Biochemist: A lone phenylalanine sits in a loop at this site on the SWIRM domain of the rice SWI/SNF complex subunit SWI3C homolog. The binder is an antibody Fv.

The target: HVVPKHSDWFSPGIVHRLERQVVPQFFSGKSPGNTPEKYMLLRNKVIAKYLENPSKRLAFAECQGLVANTAELYDLSRIVRFLDTWGIINYLASGSVHRG

The starting design: VH: QITLKESGPTLVKPTQTLTLTCTFSGFSLDSRWVSVSWIRQPPGKALEWLALIKYRDKKYNNPSLKSRLTVTKDTSKNQVVLTMTNMDPVDTATYYCARGLFTYRFDYWGQGTLVTVSS VL: DIQMTQSPSSLSTSVGDRVTITCRASQGITGMLAWYQQKPGKAPKLLIYEVDSLKSGVASRFSGSGSGTDFTFTISSLQPEDVATYFCQQGKRLPLTFGQGTKLEIK

Computed backbone of the complex, before any changes:
């Protein structure tokens, strides 16, 4: 698995400024349940799930179990789309894809 | 199938240099998510992370061991080599190489090799 | 460096009992926490990563929880094969650091 150079800024231990625009409510300080730490944990769980089988495309439907309630599904979908768009996940993934 | 195996001497005298080789199969170091680390465990004590190497020959050493550590790779042989200078009896430990995913998630380990440092 | 402190250092309990082991980090690790099982003479085996994500093939009686600096590893019903030493490990900052271990035995 290879990550494209335009996403070299990504690090699992930090939240880059480009990420704060994906799900801004985690960075507003207005909700104790929506923190940068929760964002980072959820983001990293998506990546970890992808890394279980990086030869296959990870779709949002496969990630839904990473959140406990439906209110979080919208935020999860934005995170998955962001990671996919930047090639942090699914770069050079196989042709077998399941989209939710 | 992913495997890692450590090889090298099991007995080293104080002040000598230890060289250990990790031979791995079933994966490559071409992914930014994949690393190989060296980790040691003195008898009955906690694990201590020593060093890692990852894609583009990126390397990181535990600063507590200062410049004693060198880690290199040979991608043509699927090998990672640890060199540790000025060995001391306190360095007696089992030495492991392990695959790291996401830098820190050590999902596959070699069996380990016990290195004893004594006169 | 981030220090990882486990409690208790040893634990003896009965088959079928619930086991709880705690791990405290000296600073926040943003959920970059793993738990390992190690049997004598063997390499550690990864059980849990990202606080509560069970590695494929690991029994469902193992679980993890926690946030910030305080984390918990649980075995819901102890089995004889679970006798081992358990370690937490942080992945937030280099050097990567491990807890000092909890030795689990059966009475």
């Amino acid at each position: 698995h290879v990550v494209p150079k335009h996403s070299d800024w990504f690090s699992p231990g930090i939240v880059h400024r480009l990420e704060r625009q994906v799900v801004p409510q985690f960075f507003s300080g207005k909700s104790p349940g929506n923190t940068p730490e929760k964002y980072m944990l959820l983001r990293n769980k998506v990546i970890a799930k992808y890394l279980e089988n990086p030869s296959k495309r990870l779709a949002f439907a496969e990630c839904q179990g990473l959140v406990a309630n439906t209110a979080e599904l919208y935020d999860l979908s934005r995170i998955v789309r962001f990671l996919d768009t930047w090639g942090i996940i699914n770069y050079l993934a196989s042709g077998s894809v399941h989209r939710g | 199938q992913i495997t890692l195996k450590e090889s090298g001497p099991t007995l080293v005298k104080p002040t000598q240099t230890l060289t250990l080789t990790c031979t791995f199969s079933g994966f490559s170091l071409d992914s930014r998510w994949v690393s190989v680390s060296w980790i040691r465990q003195p008898p009955g004590k906690a694990l201590e992370w020593l060093a890692l190497i990852k894609y583009r020959d990126k390397k990181y050493n535990n600063p507590s061991l200062k410049s004693r550590l060198t880690v290199t790779k040979d991608t043509s042989k699927n090998q990672v080599v640890l060199t540790m200078t000025n060995m001391d009896p306190v360095d007696t430990a089992t030495y492991y190489c392990a695959r790291g995913l996401f830098t820190y998630r050590f999902d596959y380990w070699g069996q380990g090799t016990l290195v004893t440092v004594s006169s | 460096d981030i220090q990882m402190t486990q409690s208790p250092s040893s634990l003896s309990t009965s088959v079928g009992d619930r086991v709880t082991i705690t791990c405290r980090a000296s600073q926040g690790i943003t959920g970059m926490l793993a738990w390992y099982q190690q049997k004598p003479g063997k390499a550690p085996k990864l059980l849990i990563y990202e606080v509560d994500s069970l590695k494929s093939g690991v029994a469902s009686r193992f679980s993890g929880s926690g946030s910030g600096t305080d984390f918990t590893f649980t075995i819901s019903s102890l089995q004889p094969e679970d006798v081992a030493t358990y370690f937490c490990q942080q992945g937030k900052r280099l050097p990567l650091t491990f807890g000092q271990g909890t030795k689990l035995e059966i009475k």

How do they meet?

Structural biologist: Every structure and every verdict on binding here comes from computation, not measurement. H: and L: mark the binder's heavy and light chains, unprefixed residues are the target's, and numbering is sequential along each chain. Your phenylalanine, F10, joins I47, L51 and I88 in a hydrophobic patch under H:W33. Salt bridges link H:R56 to D8 and L:D52 to K45.

Biochemist: The first round makes L:G31A and L:M32L in CDR-L1, where the glycine grazes L41 and the methionine rests on P12. Does that weaken or strengthen the grip?

Structural biologist: It weakens the predicted grip, so the starting design stays. No reliable pose emerges, leaving no contacts to explain why.

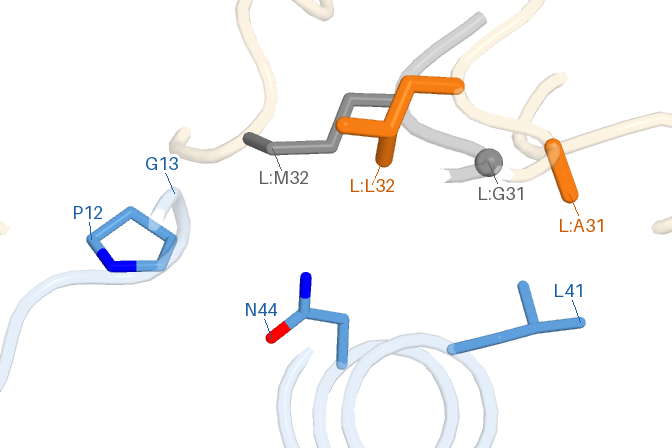
L:G31A and L:M32L near P12, G13, L41 and N44, with old side chains gray, new ones orange and target residues blue. Only one of the repeated predictions is pictured each time, with dashes for its possible hydrogen bonds; a bond that most other predictions lack is treated as absent in the text.

Biochemist: Tell me whether L:M32T alone, at that P12 contact, affects binding.

Structural biologist: It seems to: predicted binding weakens greatly, and methionine stays. The pose is again uncertain, but a short, beta-branched side chain may fit poorly against the proline.

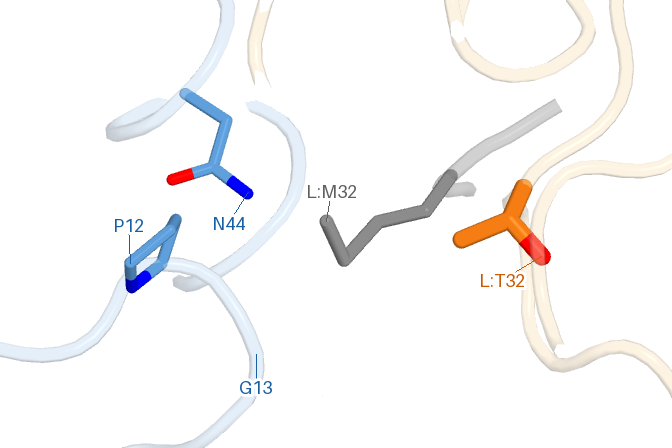
L:M32T beside P12, G13 and N44.

Biochemist: H:L101 in CDR-H3 brushes L51, while L:K55 in CDR-L2 has no stable contact. True or false: H:L101E with L:K55Q changes binding very little.

Structural biologist: True, as modelled, and neither is kept. The glutamate lies against L51, which offers its charge no partner, and the glutamine remains unengaged.

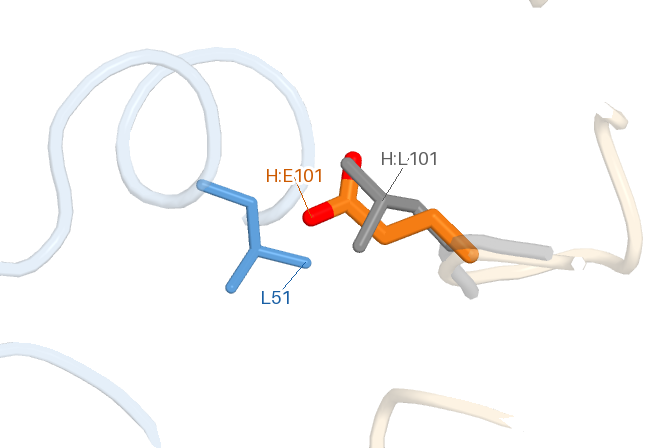
H:L101E beside L51.

Biochemist: H:R105 in CDR-H3 skims A48 and L51. Does H:R105Y, with L:M32L at the P12 contact, loosen or tighten the grip?

Structural biologist: Neither, in the prediction, so both are dropped. The tyrosine finds no steady partner, and the leucine only grazes L41. The binder shifts, losing the D8 salt bridge but gaining packing on V2, which may compensate.

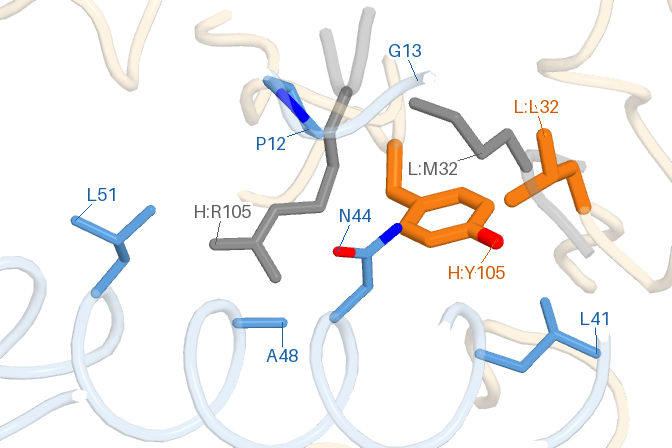
L:M32L and H:R105Y with P12, L41, A48 and L51.

Biochemist: H:R32 in CDR-H1 touches V3 and hydrogen-bonds to the S7 backbone. Does H:R32M affect binding?

Structural biologist: It doesn't appear to in the model, and arginine stays. Methionine contacts V3 and F10, so hydrophobic packing perhaps offsets the lost hydrogen bond.

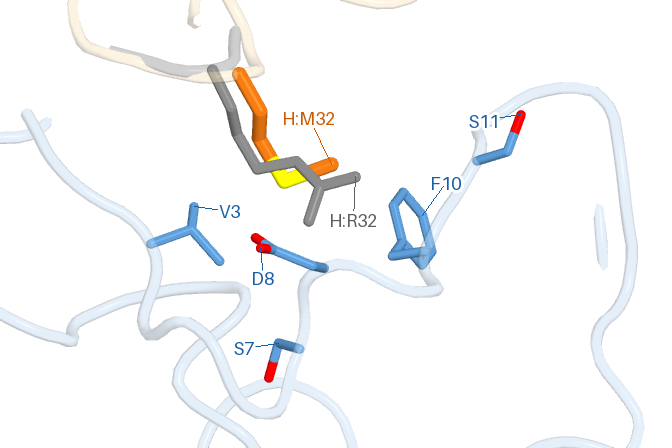
H:R32M among V3, S7, D8 and F10.

Biochemist: L:M32Q replaces the P12 contact, and L:D52N the CDR-L2 aspartate paired with K45. True or false: binding changes very little.

Structural biologist: True, by prediction, and neither carries forward. Glutamine brushes M40 and N44, while asparagine holds K45 through a hydrogen bond. The pose moves, and new heavy-chain contacts with the target's H98 may balance the lost salt bridges to K45 and D8.

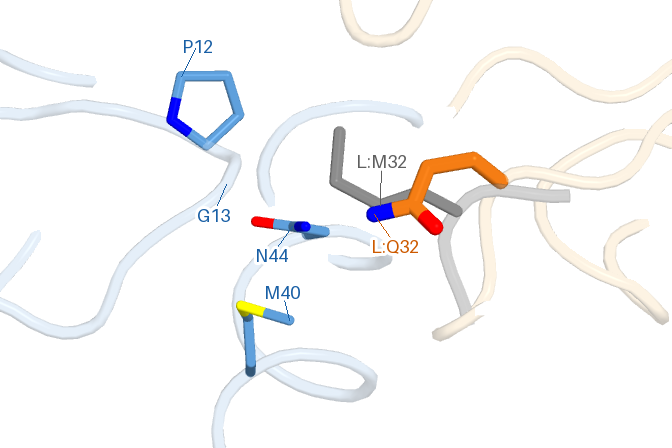
L:M32Q near P12, G13, M40 and N44.

Biochemist: L:T30 in CDR-L1 leans on M40. Does L:T30F weaken or strengthen the grip?

Structural biologist: It strengthens the predicted grip, making this the best design so far. Phenylalanine covers P36 and E37 as well as M40. It may suit this helical surface better than threonine, though that needn't mean a ring is required.

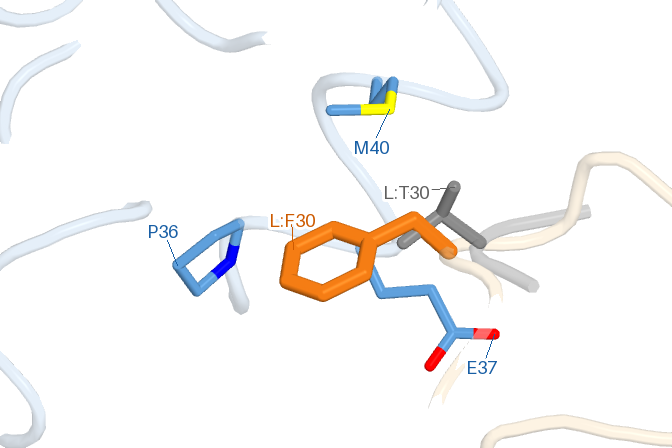
L:T30F beside P36, E37 and M40.

Biochemist: Tell me whether L:F30V, replacing that ring over P36, E37 and M40, affects binding.

Structural biologist: It isn't predicted to, and phenylalanine stays. Valine still reaches E37 and M40, suggesting that the P36 contact is dispensable.

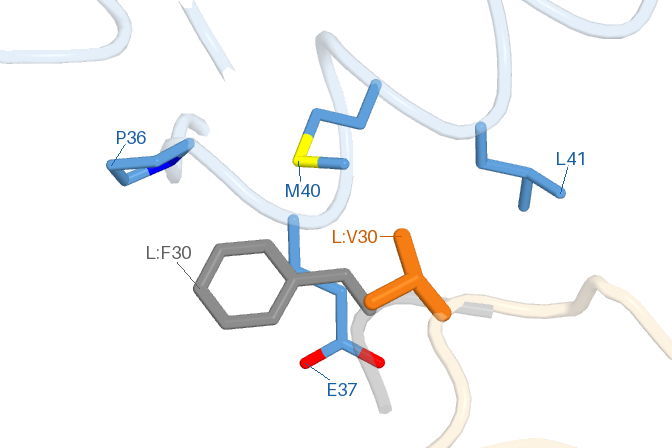
L:F30V with P36, E37, M40 and L41.

Biochemist: H:L101 now has no lasting target contact. True or false: H:L101R changes binding very little.

Structural biologist: False, though narrowly: computed binding improves slightly, and the replacement is kept. Arginine hydrogen-bonds to the L51 backbone, probably because it offers a long reach and a donor group. Some heavy-chain packing on the target's H1 and V3 is lost.

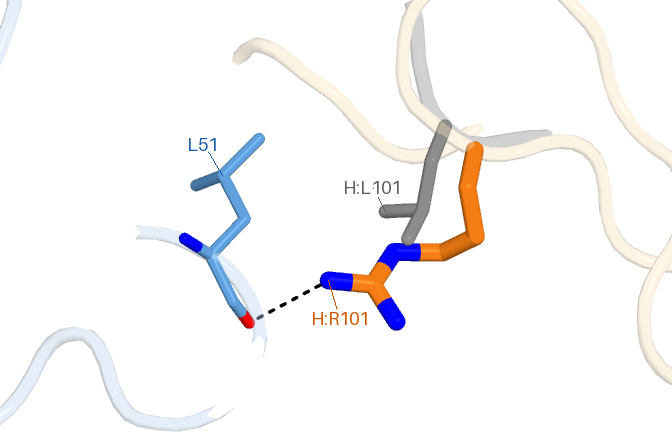
H:L101R beside L51.

Biochemist: L:M32 now lies against P12, G13 and M40, and L:S53 in CDR-L2 just reaches K45. Do L:M32Q and L:S53T weaken or strengthen the grip?

Structural biologist: They weaken the modelled grip and are discarded. Glutamine hydrogen-bonds to the P12 backbone, while threonine still only grazes K45. Losing methionine's packing could matter, but glutamine was tolerated in the earlier pair, so neither replacement can take the blame alone.

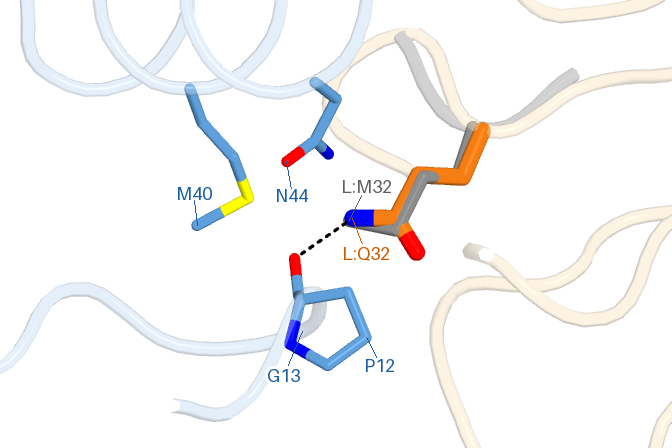
L:M32Q among P12, G13, M40 and N44.

Biochemist: Does L:K55R, at a position without a steady target partner, affect binding?

Structural biologist: Not according to the prediction, so lysine stays. Arginine keeps the charge and likewise finds no partner, which probably explains it.

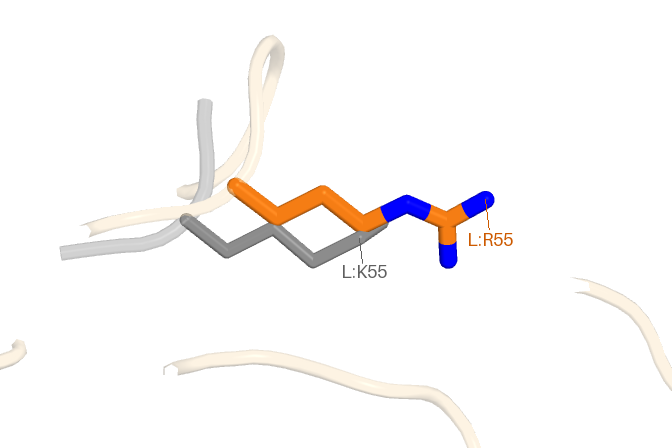
L:K55R, with no target residue close enough to draw.

Biochemist: True or false: L:M32W, replacing the methionine on P12, G13 and M40, changes binding very little.

Structural biologist: True, as computed, and methionine remains. Tryptophan still covers P12 and G13, so there seems to be room for bulk but no reward for it.

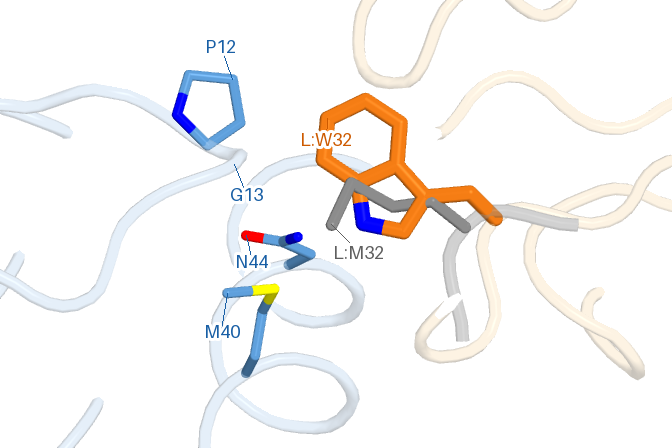
L:M32W near P12, G13, M40 and N44.

Biochemist: H:F102 in CDR-H3 nestles among F10, P12, N44, I47, A48 and L51. Does H:F102L loosen or tighten the grip?

Structural biologist: Neither, the predicted grip is essentially unchanged, and leucine isn't adopted. It gives up F10 and L51 but keeps the rest, apparently enough hydrophobic contact to match the ring.

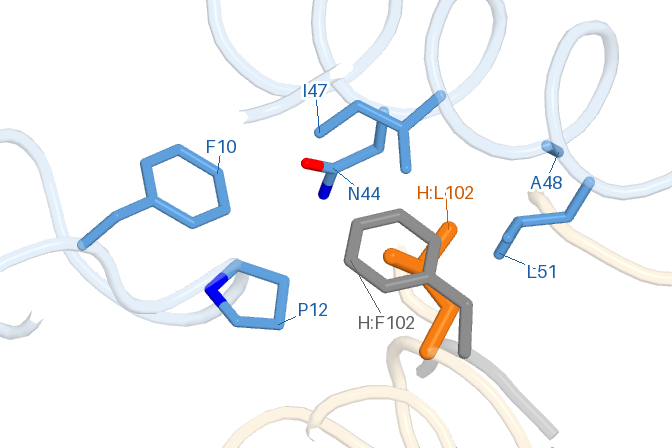
H:F102L among F10, P12, N44, I47, A48 and L51.

Biochemist: Tell me whether that same H:F102L affects binding when L:F30S also removes the ring over P36, E37 and M40.

Structural biologist: It doesn't appear to in the model, and both phenylalanines stay. Leucine sits as before, and serine touches only M40. New heavy-chain contacts with P4, K5 and L51 may compensate, but packing area alone doesn't explain the results at L:30.

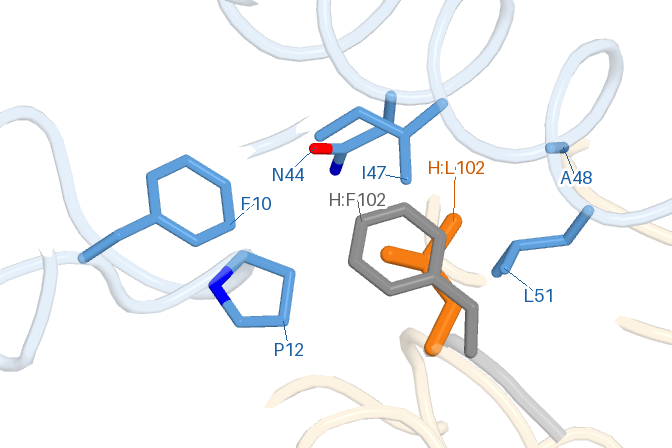
H:F102L with F10, P12, N44, I47, A48 and L51.

Biochemist: H:F102M changes that same hydrophobic contact, and L:S53Q the serine grazing K45. True or false: binding changes very little.

Structural biologist: False; predicted binding improves, and both enter the best design so far. Methionine contacts P12, N44, I47, A48 and L51, glutamine lies along K45, and the L:G68 backbone gains a hydrogen bond to E37. Flexible side chains may fit these surfaces better, though this round can't separate their contributions.

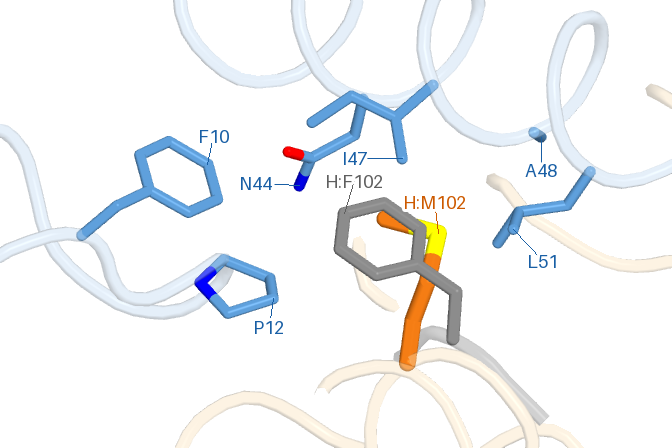
H:F102M among F10, P12, N44, I47, A48 and L51.

Biochemist: H:R105 now rests on A48, and L:Q53 on K45. Do H:R105K and L:Q53V weaken or strengthen the grip?

Structural biologist: They strengthen the computed grip, and both carry forward. Lysine only skims A48, while valine and L:E50 press against K45. Valine may suit the hydrocarbon stem of K45, but the credit belongs to the pair.

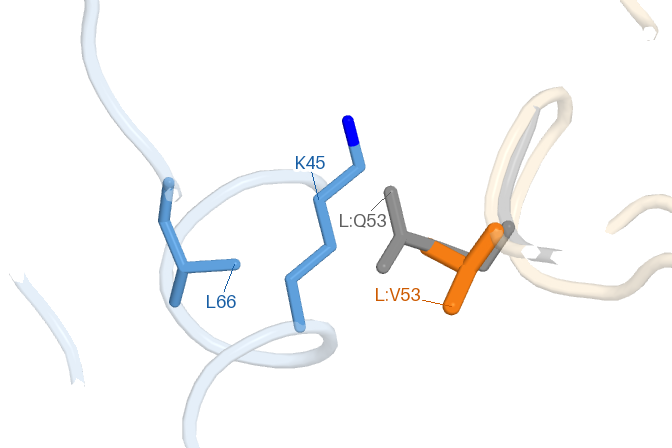
L:Q53V near K45 and L66.

Biochemist: H:M102 touches P12, N44, I47, A48 and L51. Does reverting it with H:M102F affect binding?

Structural biologist: It seems to: predicted binding weakens, so methionine stays. The ring regains F10, but the binder shifts, H:W33 loses I47 and I88, and the salt bridge from H:R56 to D8 breaks. In this background, flexible methionine probably fills the site without displacing its neighbours.

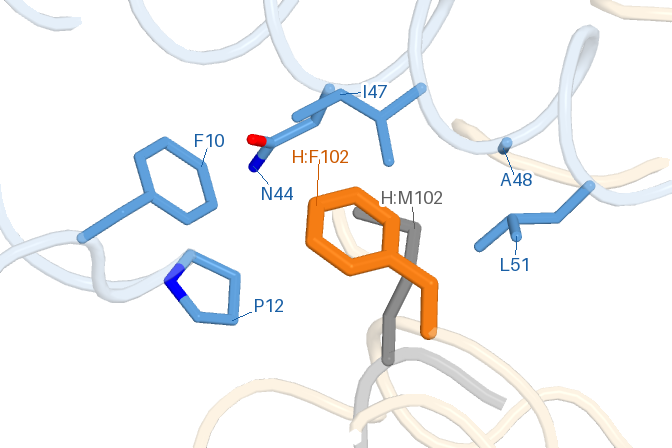
H:M102F among F10, P12, N44, I47, A48 and L51.

Biochemist: True or false: L:V53W, replacing the valine against K45, changes binding very little.

Structural biologist: True, in the prediction, and valine stays. Tryptophan spreads over K45, K49 and L66 and hydrogen-bonds to E52. However, H:R101 loses its hydrogen bond to L51 and H:M102 leaves A48, which may cancel the gain.

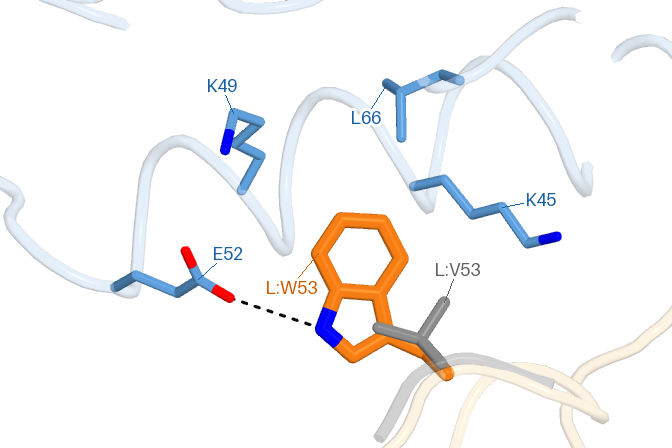
L:V53W with K45, K49, E52 and L66.

Biochemist: Which design is best overall?

Structural biologist: The one carrying H:L101R, H:F102M, H:R105K, L:T30F and L:S53V. It is predicted to bind far better than the start, with a confidently modelled interface.

Its sequence: VH: QITLKESGPTLVKPTQTLTLTCTFSGFSLDSRWVSVSWIRQPPGKALEWLALIKYRDKKYNNPSLKSRLTVTKDTSKNQVVLTMTNMDPVDTATYYCARGRMTYKFDYWGQGTLVTVSS VL: DIQMTQSPSSLSTSVGDRVTITCRASQGIFGMLAWYQQKPGKAPKLLIYEVDVLKSGVASRFSGSGSGTDFTFTISSLQPEDVATYFCQQGKRLPLTFGQGTKLEIK

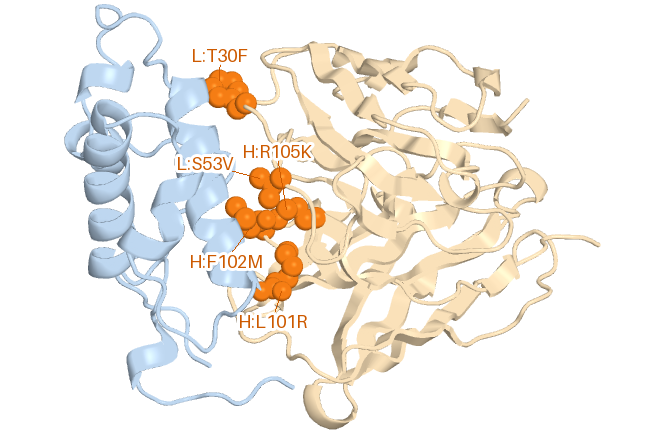
The whole final complex, with the target pale blue, the binder pale orange and side chains that differ from the start as orange spheres.

Biochemist: So what does this target want from a binder?

Structural biologist: The predictions favor a hydrophobic centre, with H:W33 on F10, I47, L51 and I88, and flexible H:M102 between P12 and the helix bearing N44 to L51. Around it, the models place complementary charges, H:R56 at D8 and L:D52 at K45, and hydrogen-bond donors to the target's backbone: H:R32, H:R101 and L:K92.

On the light chain, they favor phenylalanine or valine at L:30 against E37 and M40, and methionine or tryptophan at L:32 over P12 and G13. Valine at L:53 against K45 is favored together with lysine at H:105.

They argue most strongly against threonine at L:32, and also against the pairs L:G31A with L:M32L and L:M32Q with L:S53T. Extra bulk at L:53 brings no predicted gain, and phenylalanine at H:102 is best avoided once the other replacements are in place.